The starting design was an antibody Fv against a carrier domain-containing protein from Pseudomonadota.

Target, possibly a single domain: MELAEITKTVISLARKVDEKNITLTPESALVADLGLESVQIIEFLCEVEDHFDIVIGEDSLADVVTVSDLAELVYHLSREKKL

Starting design: VH: QVQLPESGPRLVKPSETLSLTCSVSGESISRGNQFWTWIRQHPGKGLEWIGNILYNGRTRYSPSLKTRLTISIDTSKNQFYLRLNSATAADTAVYYCARLKLVPFGGFLGYLIMDVWGQGTTVTVSS VL: DIVMTQSPLSLPVTPGEPASISCRSSQSSPPYSKYNYVDWYLQKPGQSPQLLIYLDSNRFSGVPDRFSGSGSGTYFTLKISRVEAEDVGVYYCMQASQGLRTFGQGTKVEIK

The predicted pose of the binder on its target:
Amino acid sequence: MELAEITKTVISLARKVDEKNITLTPESALVADLGLESVQIIEFLCEVEDHFDIVIGEDSLADVVTVSDLAELVYHLSREKKL
Amino acid sequence: QVQLPESGPRLVKPSETLSLTCSVSGESISRGNQFWTWIRQHPGKGLEWIGNILYNGRTRYSPSLKTRLTISIDTSKNQFYLRLNSATAADTAVYYCARLKLVPFGGFLGYLIMDVWGQGTTVTVSS
Amino acid sequence: DIVMTQSPLSLPVTPGEPASISCRSSQSSPPYSKYNYVDWYLQKPGQSPQLLIYLDSNRFSGVPDRFSGSGSGTYFTLKISRVEAEDVGVYYCMQASQGLRTFGQGTKVEIK
């Protein structure tokens, strides 16, 4: 799956937890712009894991700021699973 | 303030099910930013992570145990549970419960740490 | 599966002297990661484990500044700048990877 498709899907999943209904772009910050609280962060990560059939572990959380960062993480984790 | 006492039978017969309860006090187990965790420590050996559970029932299990392992949660009792089927002598250990808490780290999503541990309960699997 | 190998397994120390414990992961960090997802725990005699260091180098609340962590690649180190008698116990490294957690075998620190 290409990065552009992953990015669109991540935006779609983020809307399920986005109670502010803001316009989302690849540059949107998951915490600062979307206002995700700790409860929403866990819920959102579960949705992403389920959709892409990947495991997002603690070894990745500190590296993610934007929608684009998360999409790149998903891209790498999906490729690692194929190995 | 937050406490995680473990409880259950201290002696389990081989082939039977090992069952433990962790009773959480000092906060609600229903908070969505924490996982509730089981760890064990074998006699004279190190720590082994068993698995964790979220308030909504989502679990993650150690690959070595997952075929025998069930972790469950009852938010109305503020408790979570360990069941390990087909016990053998290799399951003899001190069992701990722990809180795996999401803490802030910079402007990012955060990091999960095991910041509160129970006092441990010894389970012996023997005839 | 990740294997965390600690060295030494037993570390006799003299109070006031430095101590160093190492931990090696069988698996490299992914190229996109800028953090080392390694934590350190201490289990004092007769007690439950307690967190000392998280994310390689961050001291947990209440942990004295004589404890420090560092790492590069697959190799991680816990240092105690001046060992005190209360520092005895078993030290464990732990790596979190893909939602799984793996402890090292432990290093027993004791006064000689």

All structures and outcomes here were predicted by a model, and none was measured. Numbering is sequential along each chain; binder residues are marked VH or VL, and unmarked residues belong to the target.

VH L54, VH L102 and VH L109 covered a hydrophobic patch formed by I41, I42, L61 and V64. Beside it, VH R58 and VH R60 formed salt bridges with the helix residues D50 and E49. The VL loops lay mainly along the acidic stretch from E58 to D63.

## Variant 1

The first swaps were VH G32R + F108L. VH G32 grazed S38, V39 and I42, while VH F108, in CDR-H3, rested on A62 and V65. Computed binding held level, and the start remained the baseline. The arginine paired with E43 and the leucine reached L30, I41, L45 and L61, but these contacts brought no net benefit.

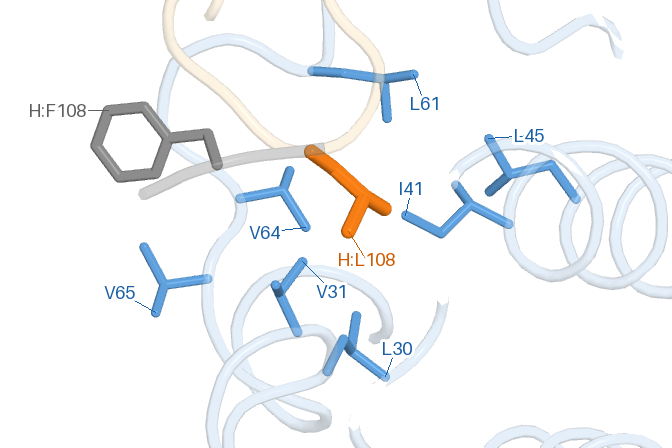
VH F108L near I41, L45 and L61, with the old side chain gray, the new one orange and target residues blue. Dashes in these pictures mark polar contacts in a single prediction; a bond that most other predictions lack is treated as absent in the text.

## Variant 2

VH R58Y + VL Y37L replaced an arginine contacting C46 and D50 and a CDR-L1 tyrosine contacting D59, S60 and the A62 backbone. The variant ranked far lower and was dropped. It could not be placed reliably on the target, so no contacts explained the result, although losing the D50 salt bridge was a plausible cause.

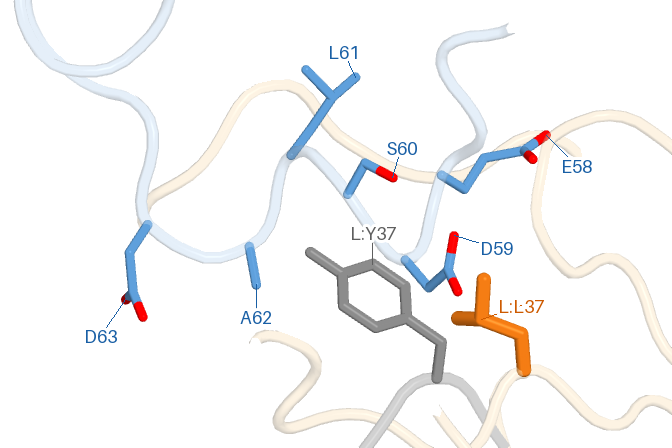
VL Y37L beside the target stretch from E58 to D63.

## Variant 3

VL S97N + Q98N altered CDR-L3, where the serine brushed D59 and the glutamine's backbone hydrogen-bonded to it. The predicted effect was neutral, and the baseline stood. Both contacts persisted, consistent with a backbone bond that depended little on the side chain.

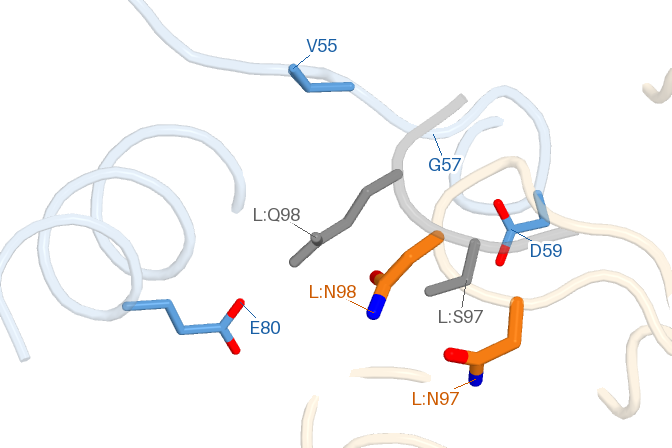
VL S97N + Q98N with V55, G57, D59 and E80.

## Variant 4

VL Y35H changed a CDR-L1 tyrosine lying against A62 and D63. Computed binding went up, and this became the baseline. The histidine hydrogen-bonded to the A62 backbone, and VH L109 gained a backbone bond with L61, though VL S33 lost its bond to D63. The smaller polar ring probably let both loops settle better against this segment.

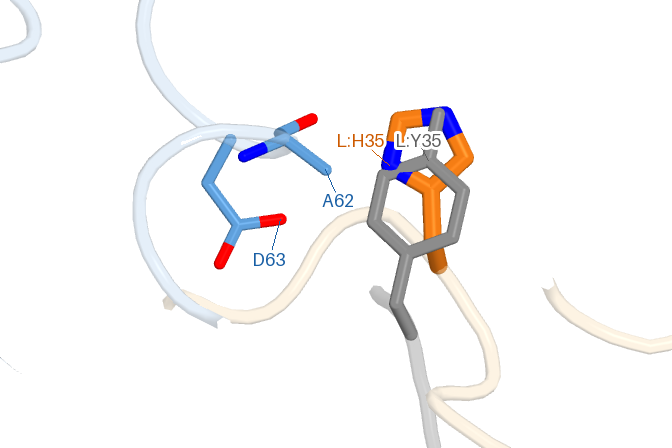
VL Y35H next to A62 and D63.

## Variant 5

VH L54K put a charge in CDR-H2 where leucine had touched I42. The swap was predicted to diminish binding and was not kept. The lysine reached C46 and formed a salt bridge with E49, which apparently did not repay the cost of placing a charge beside a hydrophobic patch and two binder arginines.

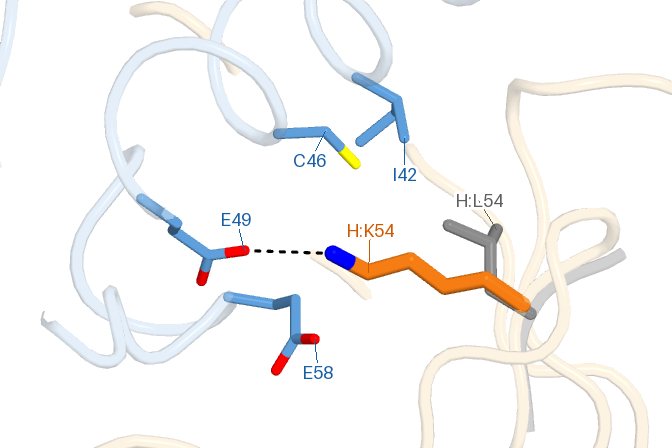
VH L54K among I42, C46, E49 and E58.

## Variant 6

VH R58P + VL R101K replaced two arginines, the first contacting C46, E49 and D50, the second now only grazing E58. The modelled interface deteriorated sharply, so the baseline stayed. The lysine paired with E58, but the proline made no lasting contact. Lost salt bridges, and perhaps a distorted CDR-H2, were the likelier causes.

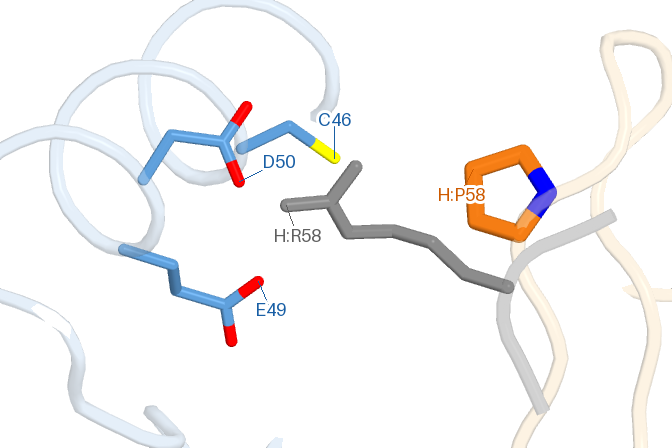
VH R58P with C46, E49 and D50.

## Variant 7

Next came VH L109I + Y111L. VH L109 sat among L30, I41, L45, L61 and V64, and VH Y111 leaned on D59. The pair ranked about level and was not adopted. Isoleucine kept the hydrophobic contacts and added V31, perhaps offsetting the loss of a backbone bond to L61 and of the tyrosine's D59 contact.

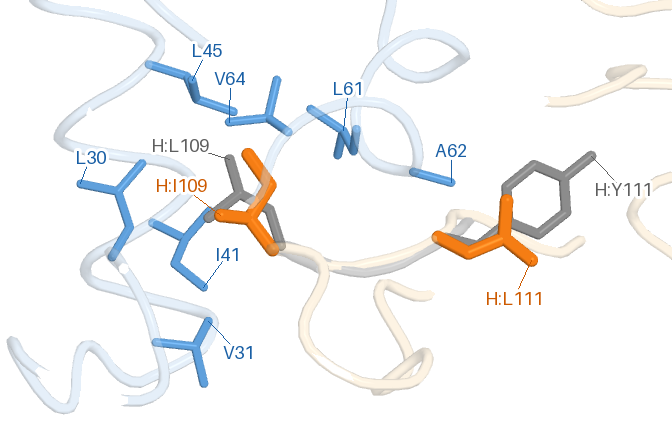
VH L109I + Y111L near L30, V31, I41, L61 and A62.

## Variant 8

VH N33D + VL H35Y changed an asparagine touching S38 and V39 and reverted the histidine bonded to A62. The predicted effect was negative, and both swaps were dropped. Aspartate kept the asparagine's contacts, but the histidine's bond and the VH L109 bond to L61 disappeared. Undoing variant 4 could have explained the decline by itself.

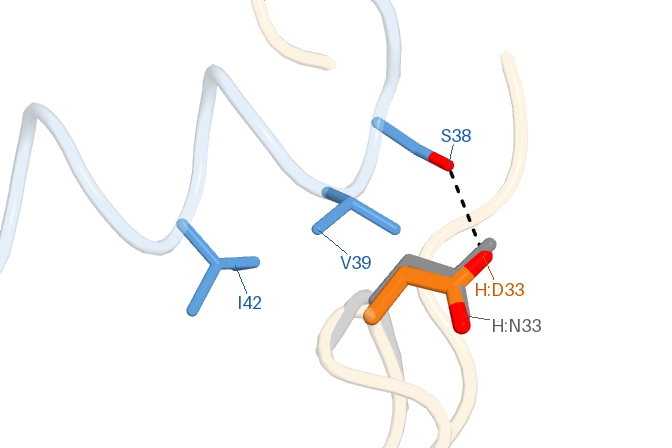
VH N33D beside S38, V39 and I42.

## Variant 9

VH L109F + VL Y32L enlarged the leucine in the hydrophobic patch and replaced a tyrosine resting on L73 and H76. Computed binding hardly moved, leaving the baseline in place. The phenylalanine shifted toward I42 and E58, and VL L32 had no stable partner. VH F108 picked up L30 and I41, possibly compensating.

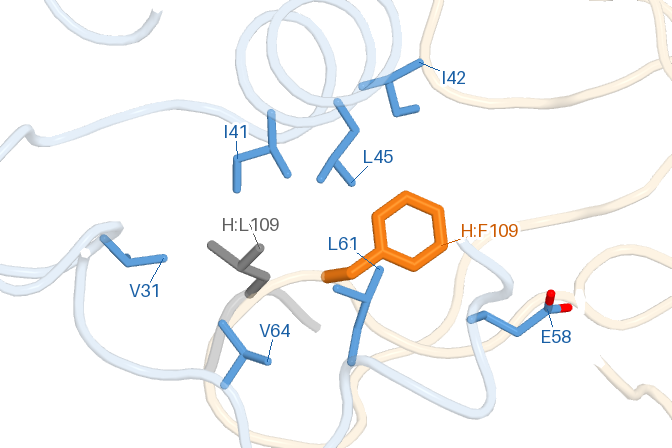
VH L109F among I41, I42, L45, E58 and L61.

## Variant 10

VL Y37Q + G99Q replaced a tyrosine contacting D59 and D63 and a CDR-L3 glycine whose backbone bonded to D59. Computed binding went down steeply, and the pair was discarded. No dependable binding geometry emerged, leaving the cause open. One possibility was that the loop needed glycine's small size or flexibility.

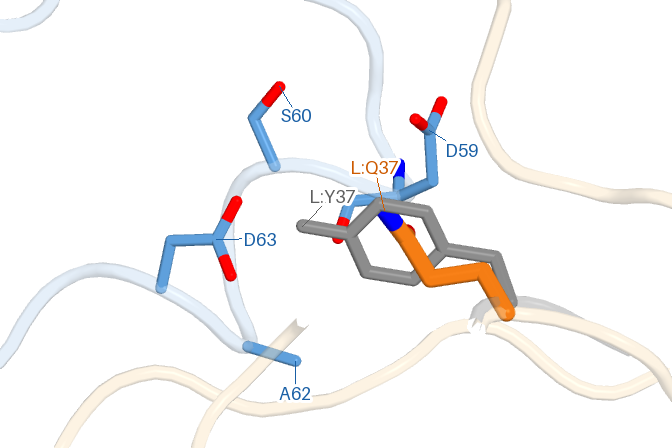
VL Y37Q, laid onto the earlier design's pose, with D59, S60, A62 and D63.

## Variant 11

VH L102H + F108G changed a CDR-H3 leucine on S38, I41 and I42 and the phenylalanine spanning A62 to V65. The modelled interface improved, making this the baseline. The histidine hydrogen-bonded to S38, the glycine only skimmed the surface, and VL S33 and VL H35 gained bonds to D63. A polar partner for S38 or less crowding near D63 may have helped, but neither swap was tested alone.

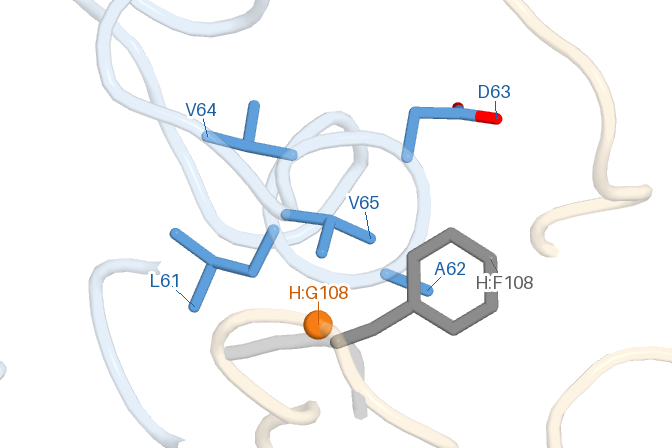
VH F108G beside the target stretch from L61 to V65.

## Variant 12

VH L109E + VL G99S replaced the leucine contacting L30, I41, L61 and V64 and a glycine loosely touching G57 to D59. The predicted effect was strongly negative, and the baseline held. The binder shifted, the glutamate found no steady partner, and bonds to S38, E58 and A62 were lost. A carboxylate probably suited the hydrophobic patch poorly, though the serine may have contributed.

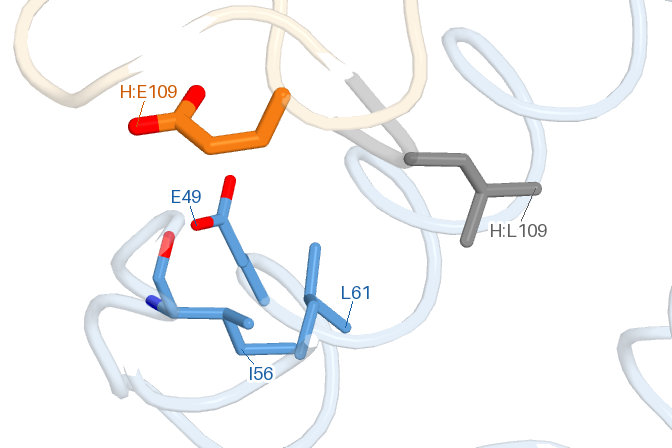
VH L109E with E49, I56 and L61, the old binder laid onto the new pose.

## Variant 13

VH Y111H + VL Q98L changed a tyrosine grazing E58 and a glutamine hydrogen-bonded to D59 and E80. The ranking was essentially unchanged, as was the baseline. The histidine remained peripheral, and the leucine kept the backbone bond to D59, suggesting that the lost E80 bond mattered little.

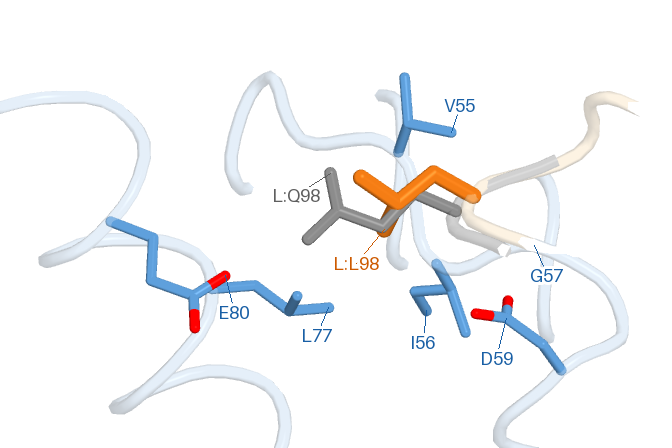
VL Q98L near G57, D59, L77 and E80.

## Variant 14

VH L54Q + VL Y37V replaced the leucine on I42 and a tyrosine engaging D59, S60, A62 and D63. Predicted binding stayed about the same, and neither swap was kept. The glutamine only brushed I42 and C46, and the valine retained just D59. New contacts elsewhere with S38, I41 and L77 may have balanced the losses.

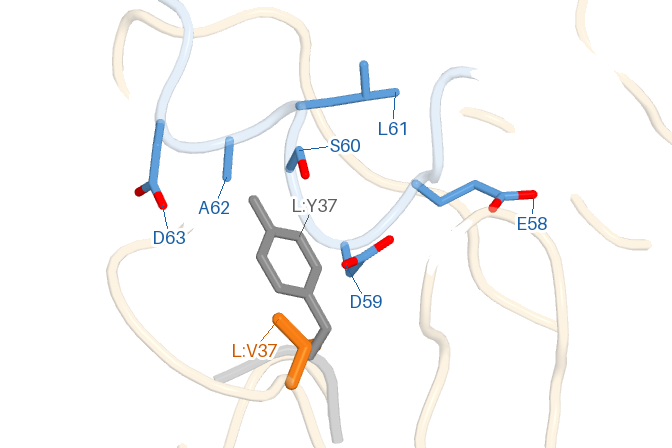
VL Y37V alongside target residues E58 to D63.

## Variant 15

VL Q98K put lysine in place of the glutamine bonded to D59 and E80. It ranked alongside the baseline and did not replace it. The backbone bond to D59 survived and a salt bridge formed with E80, perhaps too exposed to water to add much.

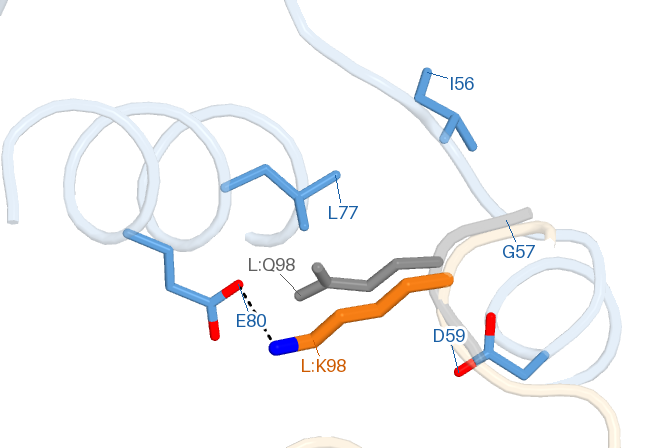
VL Q98K with G57, D59, L77 and E80.

## Variant 16

VH L109V shortened the side chain nestled against L30, I41, L61 and V64. The variant ranked lower, so leucine stayed. Valine lost the I41 contact and the backbone bond to L61, and was probably too short to fill the patch.

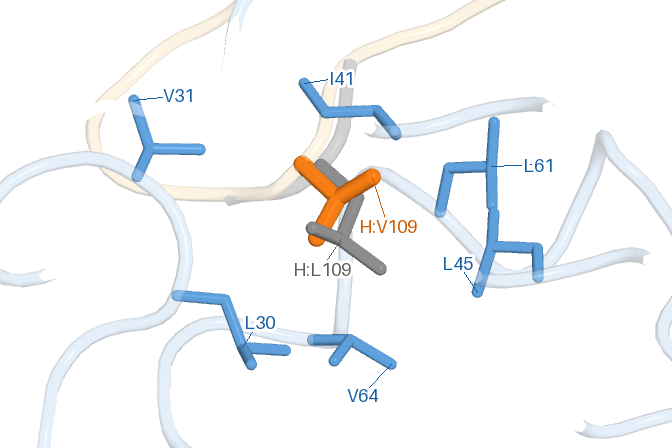
VH L109V among L30, I41, L45, L61 and V64.

## Variant 17

VH G107Q + VL Y37A changed a glycine grazing V31 and V65 and the tyrosine hydrogen-bonded to D59, A62 and D63. The pair was predicted to boost binding and became the baseline. The glutamine settled on V65 and the alanine touched only D59, while VH F105 gained A62 and VL K34 gained D63. Added packing, room freed by removing the ring, or both may have been responsible.

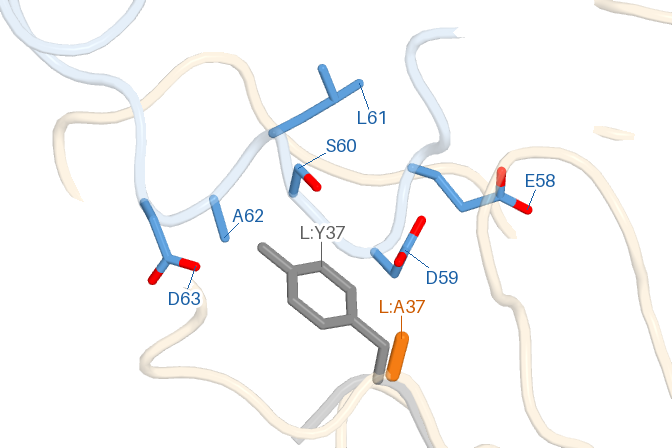
VL Y37A facing target residues E58 to D63.

## The final design

Variant 17 was the best overall, carrying VH L102H + G107Q + F108G and VL Y35H + Y37A. It ranked far higher than the start, and its interface was predicted with confidence.

Final design: VH: QVQLPESGPRLVKPSETLSLTCSVSGESISRGNQFWTWIRQHPGKGLEWIGNILYNGRTRYSPSLKTRLTISIDTSKNQFYLRLNSATAADTAVYYCARLKHVPFGQGLGYLIMDVWGQGTTVTVSS VL: DIVMTQSPLSLPVTPGEPASISCRSSQSSPPYSKHNAVDWYLQKPGQSPQLLIYLDSNRFSGVPDRFSGSGSGTYFTLKISRVEAEDVGVYYCMQASQGLRTFGQGTKVEIK

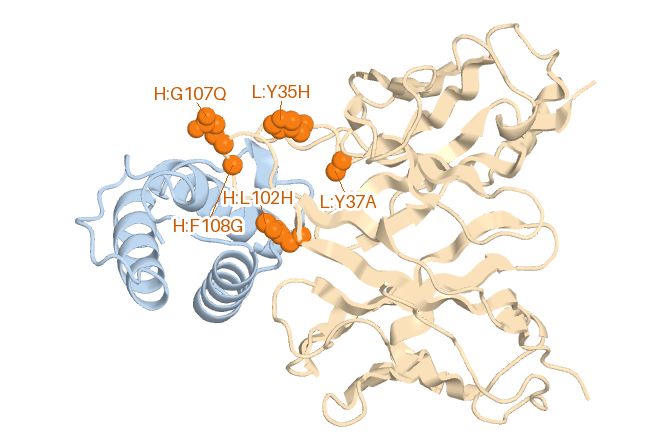
The final complex, target pale blue and binder pale orange, with side chains that differ from the start as orange spheres.

## What the target wants

The predictions favored a sizeable hydrophobic side chain at VH 109, facing L30, I41, L61 and V64. Leucine served, isoleucine and phenylalanine were tolerated in paired swaps, and valine fell short. They also favored keeping VH R58 opposite E49 and D50, and glycine at VL 99. Every replacement of either ranked far lower, though always alongside a second swap.

Along A62 and D63, histidine was preferred to tyrosine at VL 35, the only gain isolated to one swap. The other favored changes came as pairs: histidine at VH 102 for S38 with glycine at VH 108, and glutamine at VH 107 for V65 with alanine at VL 37. Each gain shrank or removed an aromatic ring near A62, suggesting that this segment preferred less bulk.

The predictions argued against charge on the hydrophobic patch, at VH 54 and probably VH 109. Although the site was acidic, variants adding salt bridges to E43, E49 or E80 brought no computed gain.